Client: The target is a muconolactone isomerase domain-containing protein from a Chlorobiota bacterium: MKCFMITVALPGTFTPEFSSLIPPQRAYINKLMGRGIVSTYTLSADRTKLWIIMFGEDMEEIEECLSKFPMQRYMDAEIDEVMFHNNAAHYVFPMSLN

The starting nanobody, numbered sequentially, is: QVQLQESGGGVVGPGGSLRLACAFSGRMHINTSIAWFRQTPGEERDFVAAIALLDGSLSYGDFVEGRFTITRDNAKNTVNLQMNFLKPEDTADYYCAAIITYVNGEIETYWGQGTQVTVSS

Computed backbone of the complex, before any changes:
Amino acid sequence: MKCFMITVALPGTFTPEFSSLIPPQRAYINKLMGRGIVSTYTLSADRTKLWIIMFGEDMEEIEECLSKFPMQRYMDAEIDEVMFHNNAAHYVFPMSLN
Amino acid sequence: QVQLQESGGGVVGPGGSLRLACAFSGRMHINTSIAWFRQTPGEERDFVAAIALLDGSLSYGDFVEGRFTITRDNAKNTVNLQMNFLKPEDTADYYCAAIITYVNGEIETYWGQGTQVTVSS
Repeated sequence: MKCFMITVALPGTFTPEFSSLIPPQRAYINKLMGRGIVSTYTLSADRTKLWIIMFGEDMEEIEECLSKFPMQRYMDAEIDEVMFHNNAAHYVFPMSLN
Repeated sequence: QVQLQESGGGVVGPGGSLRLACAFSGRMHINTSIAWFRQTPGEERDFVAAIALLDGSLSYGDFVEGRFTITRDNAKNTVNLQMNFLKPEDTADYYCAAIITYVNGEIETYWGQGTQVTVSS
């Protein structure tokens, strides 16, 4: 199992055609997150950059997953294999344990 | 930046076979095709074969006429060119290339260093 950083450039202009793909795109990402293939999905505030952490056996598996993104034809994606990916476990303890 | 390293060139007799390999590594754009070109001295580079990494689409130059096969080995991140029924006119420097097609239509090409194939008479 290998880890990949996907850096995506998205269009700066939102056409109706592009915007119509937003709901199915989010559904597909949620599916991949539920399967453990995607761990991080991060969109820039101006919505022109998207960063994704994915897991797979090889580059071809990652490419196949990316090929099925509803927005694929609008995405300039760069794929880097990374040595490791660490997330902080973000536990928010209730301040009142009453 | 993608890095390319060719191997497998050499000398064979007419009718022989060779297998070239192109190892690719580094940052990879999703719309990359890995291609083989060949060049004889004083000539422009001729397209031999390509495989698109995204969907596996293949293409071949007309002169190949079914003699060469391009394949991808996902475990090794290599693209291989199996060359059969080699002719003296196949003698050339063979180059691996990574061809990136961006959404805006721009094309960027990265070249390997080349490997020599000689088909002796």

Consultant: Every structure here, and every call on whether binding rises, falls or holds, is computed rather than measured.

Client: The binder's Y102, in CDR3, rests against target D76. What is your verdict on Y102E?

Consultant: Very unfavourable; predicted binding drops sharply, and no reliable pose emerges. Glutamate is probably repelled by the target's acidic D76 and E78.

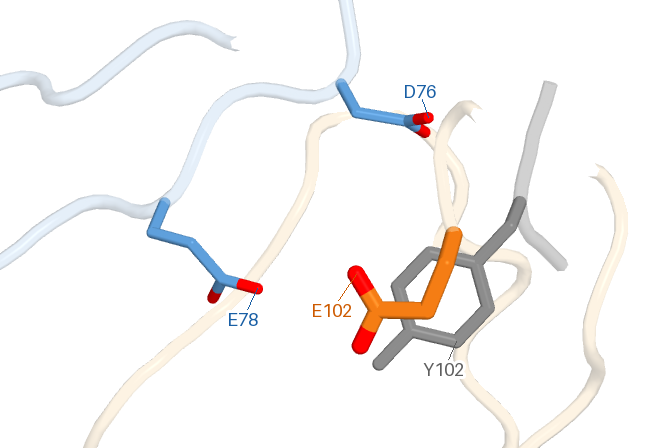
Y102E overlaid on the earlier pose near D76 and E78, with the old side chain gray, the new one orange and target residues blue. These views use one predicted model apiece and draw its polar contacts as dashes; a bond that most other predictions lack is treated as absent in the text.

Client: In CDR1, I30 packs against target E63, L66 and A77, pairing backbones with A77. In CDR2, L53 grazes target E63. Are I30G and L53I tolerated together?

Consultant: No, much predicted affinity is lost, and the placement becomes uncertain. Glycine removes a hydrophobic anchor and may loosen the loop, but either swap could be responsible.

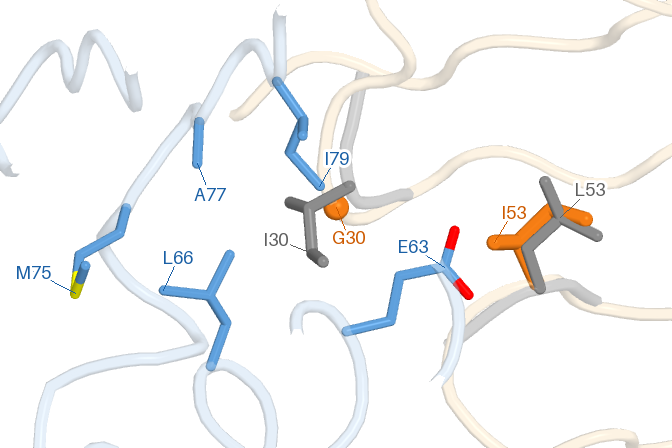
I30G and L53I overlaid on the earlier pose, near target E63, L66 and A77.

Client: Does L53Y alone, at that light contact with target E63, make a stronger partner?

Consultant: No, a far weaker one in the prediction, with no convincing pose. So faint a contact doesn't explain this; perhaps the ring crowds neighbouring residues.

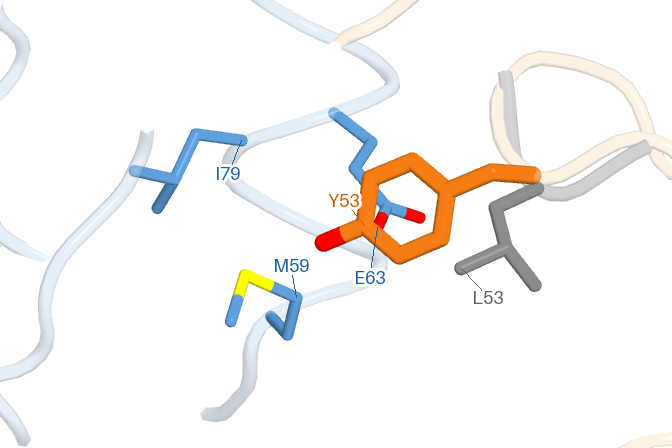
L53Y overlaid on the earlier pose, near target M59, E63 and I79.

Client: In CDR3, Y102 leans on target D76 and I107 makes no lasting contact. Is Y102R with I107T an upgrade?

Consultant: Yes, a predicted upgrade, and this variant becomes the template, the design we build on. R102 forms a salt bridge with target E78, while T107 stays off the target. Charge pairing is the likely reason, though this variant cannot separate the swaps.

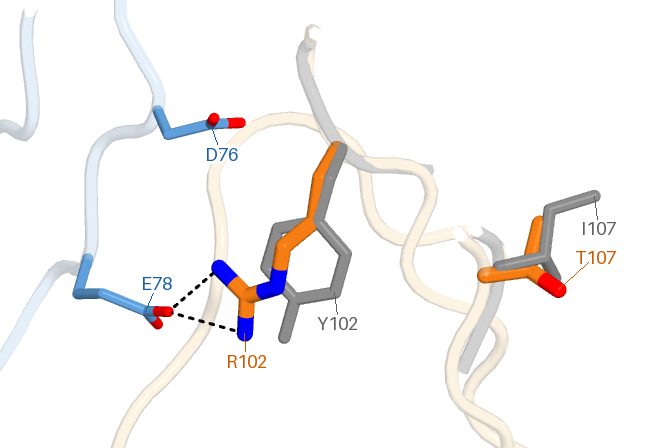
Y102R and I107T, shown with target D76 and E78.

Client: I30 sits against target E63, L66 and A77. Can an I30W variant out-bind the template?

Consultant: No, it is predicted to fall far short, without a dependable pose. Tryptophan is hydrophobic too, but probably too bulky for this spot between the target's helix and strand.

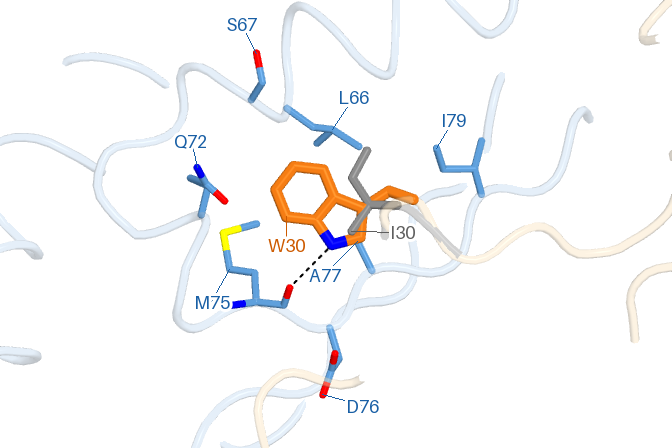
I30W amid target L66, M75, A77 and I79.

Client: M28, in CDR1, touches target M59 and hydrogen-bonds to target I79, backbone to backbone. L54, in CDR2, touches target S67. Do M28S and L54F tighten or loosen the modelled complex?

Consultant: They loosen it greatly, leaving its arrangement unclear. Serine may forfeit the methionine packing, and phenylalanine may fit poorly against the helix; I can't divide the blame.

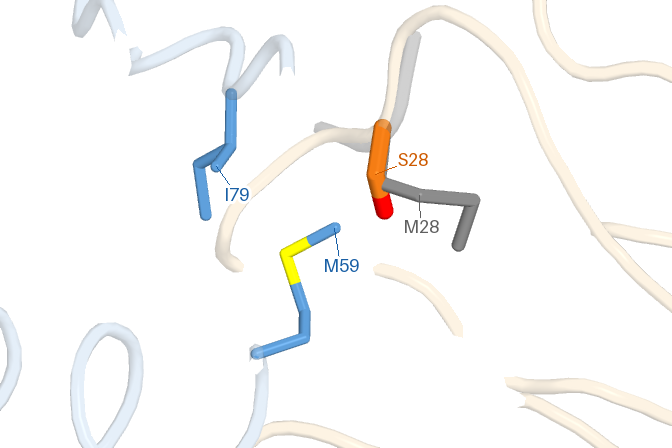
M28S beside target M59 and I79.

Client: L53 brushes target E63, and L54 lies on target S67. How do you rate L53N with L54Q?

Consultant: Very unfavourable; expected binding falls steeply, and no trustworthy pose appears. Making both leucines polar may remove a greasy patch that seats CDR2, though their separate effects are unknown.

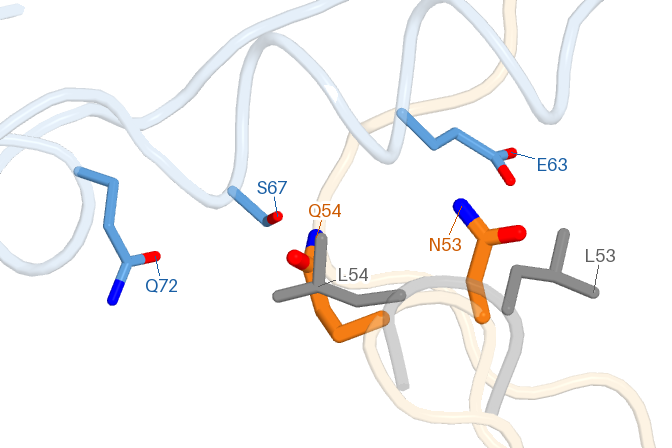
L53N and L54Q overlaid on the earlier pose, near target E63, S67 and Q72.

Client: N31, in CDR1, has no consistent contact with the target. Is N31R tolerated?

Consultant: Yes, and predicted affinity even improves, making this the template. R31 forms a salt bridge with target D76 and hydrogen-bonds to the backbone of target Q72 and M75. The binder's L54 also gains contact with target E63. Arginine's long reach and multiple hydrogen-bond donors seem to put an idle position to work.

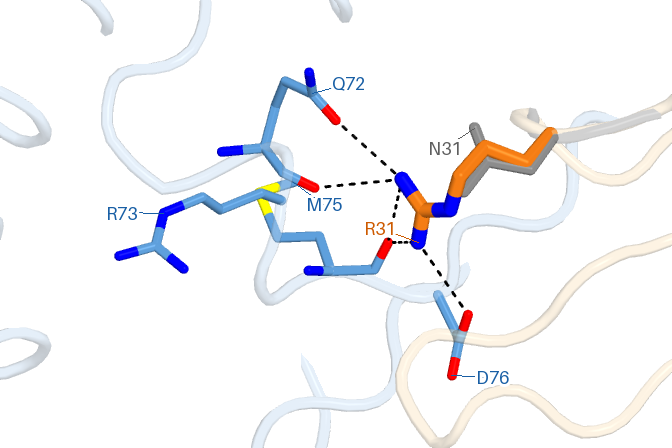
N31R with target Q72, R73, M75 and D76.

Client: L54 now meets target E63 and S67, while T101, in CDR3, just skims target D76. Does L54T with T101S give the target a stronger partner?

Consultant: No, a weaker one by prediction. T54 loses steady contact, whereas S101 still skims target D76. Threonine's shorter reach looks the likelier cause, though neither swap is isolated.

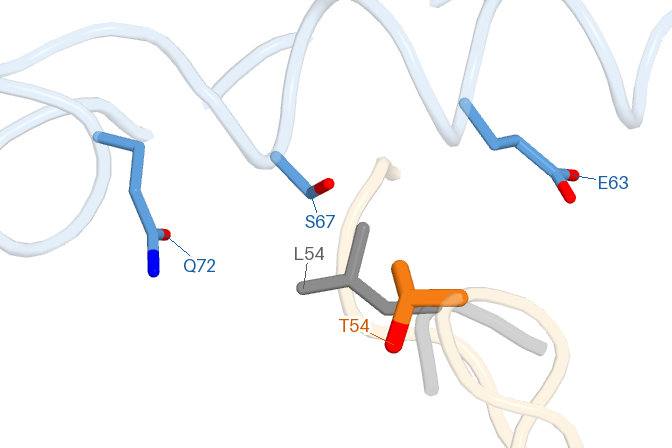
L54T near target E63, S67 and Q72.

Client: R102 lies against target D76 and forms a salt bridge with target E78. Is reverting it, R102Y, an upgrade?

Consultant: No, a predicted downgrade. Tyrosine keeps the packing but lacks the salt bridge. With T107 unchanged, this isolates arginine's benefit. Positive beats neutral here, and negative fared badly, as expected opposite an acidic strand.

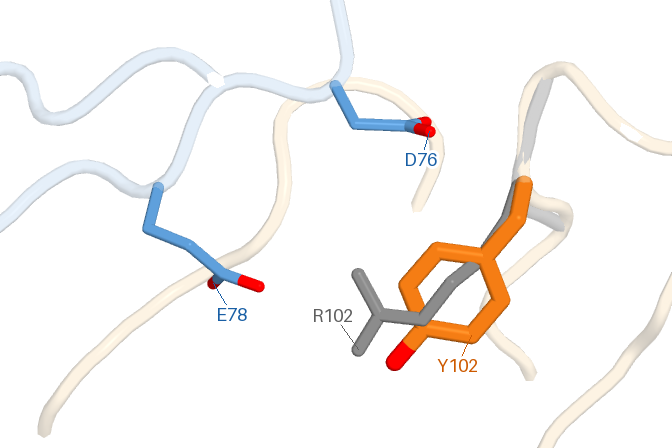
R102Y facing target D76 and E78.

Client: Suppose R102Y, at target D76 and E78, comes with L54I, where leucine touches target E63 and S67. Can that variant out-bind the template?

Consultant: No, it falls far short in the model, with no settled pose. That is a larger loss than R102Y alone, so L54I seems to add harm. Isoleucine branches nearer the backbone, suggesting that shape matters as well as greasiness.

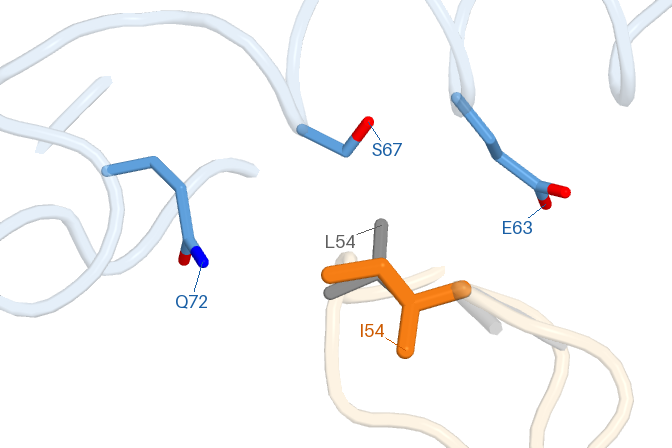
L54I overlaid on the earlier pose, near target E63, S67 and Q72.

Client: V103, in CDR3, nestles against target Y74, M75 and D76, with a backbone hydrogen bond to D76. Does V103H tighten or loosen the computed complex?

Consultant: It loosens it. Histidine keeps that bond and the packing on target Y74 and D76, but loses M75. It adds a hydrogen bond to target D76, and the binder's framework N74 gains one to target E60. Apparently these don't compensate for valine's close fit.

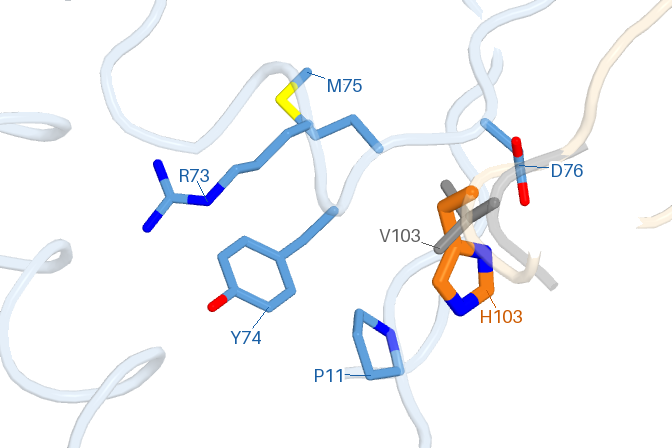
V103H near target R73, Y74, M75 and D76.

Client: H29, in CDR1, packs on target D76 and E78, hydrogen-bonding to D76 and, through backbone, to E78. What is the verdict on H29R?

Consultant: Very unfavourable; predicted binding goes well down. R29 keeps the packing on target E78 and forms a salt bridge there, but drops histidine's other contacts. The binder's R27 also bridges to E78, and its N74 hydrogen-bonds to target E60. However, R102 loses its bridge, and I30 comes off target E63. The arginines probably compete for one glutamate, so opposite charge alone is no guarantee.

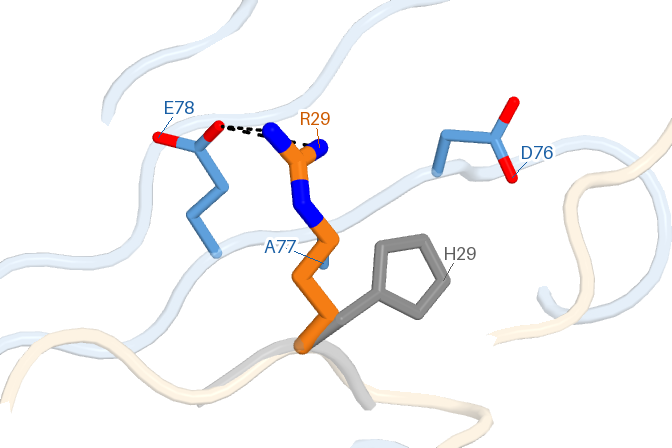
H29R beside target D76, A77 and E78.

Client: I30 contacts the acidic target E63 as well as L66 and A77. Is I30R tolerated?

Consultant: No, computed affinity falls heavily, and no credible pose remains. Arginine probably pushes a long, charged group among nonpolar residues. Together with the tryptophan result, this suggests a site for a compact hydrophobic side chain.

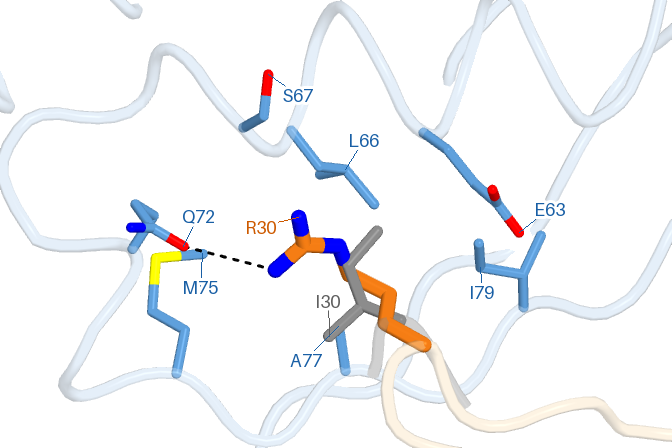
I30R amid target E63, L66, M75, A77 and I79.

Client: H29 makes a backbone hydrogen bond with target E78, and V103 makes one with target D76. Does H29P with V103P yield a stronger partner?

Consultant: No, a much weaker one is predicted, with no clear docking. Proline lacks an amide hydrogen and constrains the backbone, so it could disrupt either bond, besides removing the original side-chain contacts.

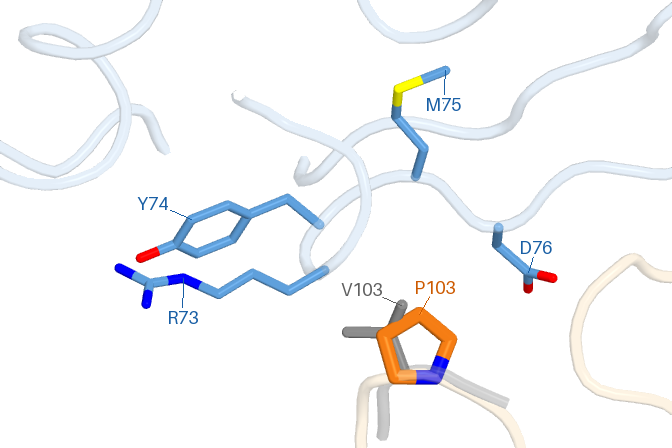
V103P near target Y74, M75 and D76.

Client: V103 fits against target Y74, M75 and D76. Is V103I an upgrade?

Consultant: No, the model calls it a downgrade. Isoleucine keeps the backbone bond and the packing on target Y74 and D76, but trades M75 for R73. Like histidine, it may be too large to sit where valine does.

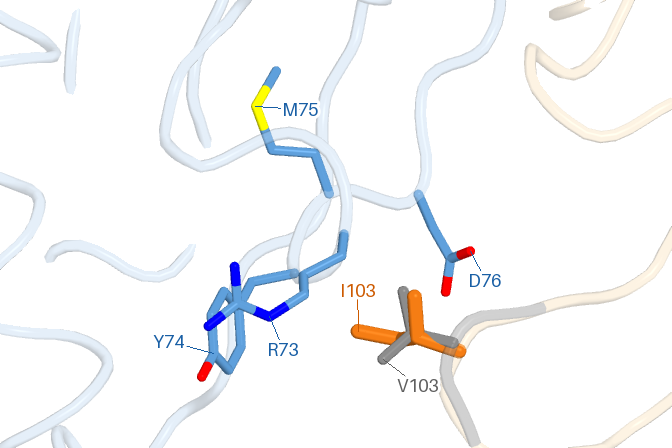
V103I against target R73, Y74, M75 and D76.

Client: M28 rests on target M59 and pairs backbones with target I79. Can an M28E variant out-bind the template?

Consultant: No, it is predicted to fall short. E28 keeps both contacts but also presses against target E63, which the binder's I30 stops touching. Repulsion between the two glutamates is the likely cost.

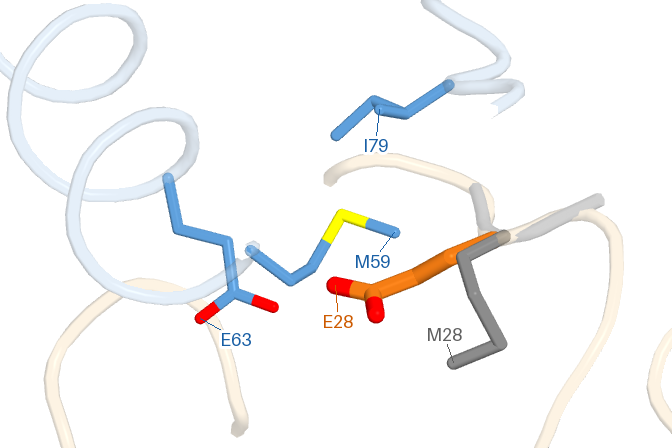
M28E near target M59, E63 and I79.

Client: Which design comes out best overall?

Consultant: The one carrying N31R, Y102R and I107T. It is predicted to bind far better than the start, with moderate confidence in its interface.

Its sequence is: QVQLQESGGGVVGPGGSLRLACAFSGRMHIRTSIAWFRQTPGEERDFVAAIALLDGSLSYGDFVEGRFTITRDNAKNTVNLQMNFLKPEDTADYYCAAIITRVNGETETYWGQGTQVTVSS

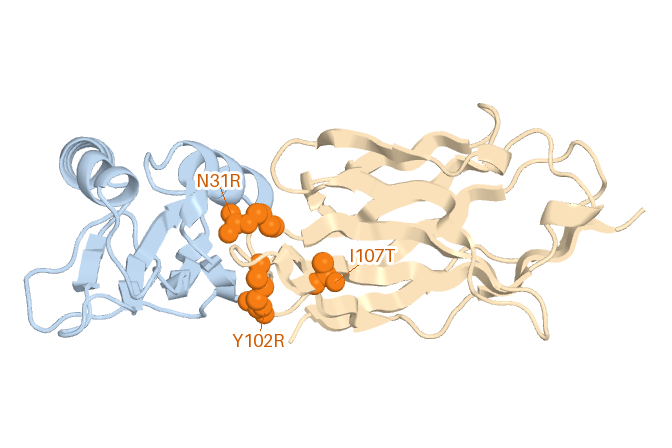
The whole final complex, with the target pale blue, the binder pale orange and the changed side chains as orange spheres.

Client: So what does this target want from a binder?

Consultant: The predictions favor a CDR1 that lies along the target's strand from D76 to D80, making backbone hydrogen bonds through binder M28, H29 and I30. They favor an uncharged, greasy side chain at 28, histidine at 29 and a compact hydrophobe at 30. Leucines at 53 and 54 and a small valine at 103 outdo the alternatives tried.

Around that core, they favor arginines with separate acidic partners: binder R31 with target D76, and R102 with target E78. The bridges from binder R27 to target D80 and framework R72 to target E63 fit that pattern, although neither position was varied.

They disfavor acids at binder positions 28 and 102, arginine at 29 or 30, and extra bulk at 30, 53 or 103. Prolines where the backbone bonds to the target also look risky.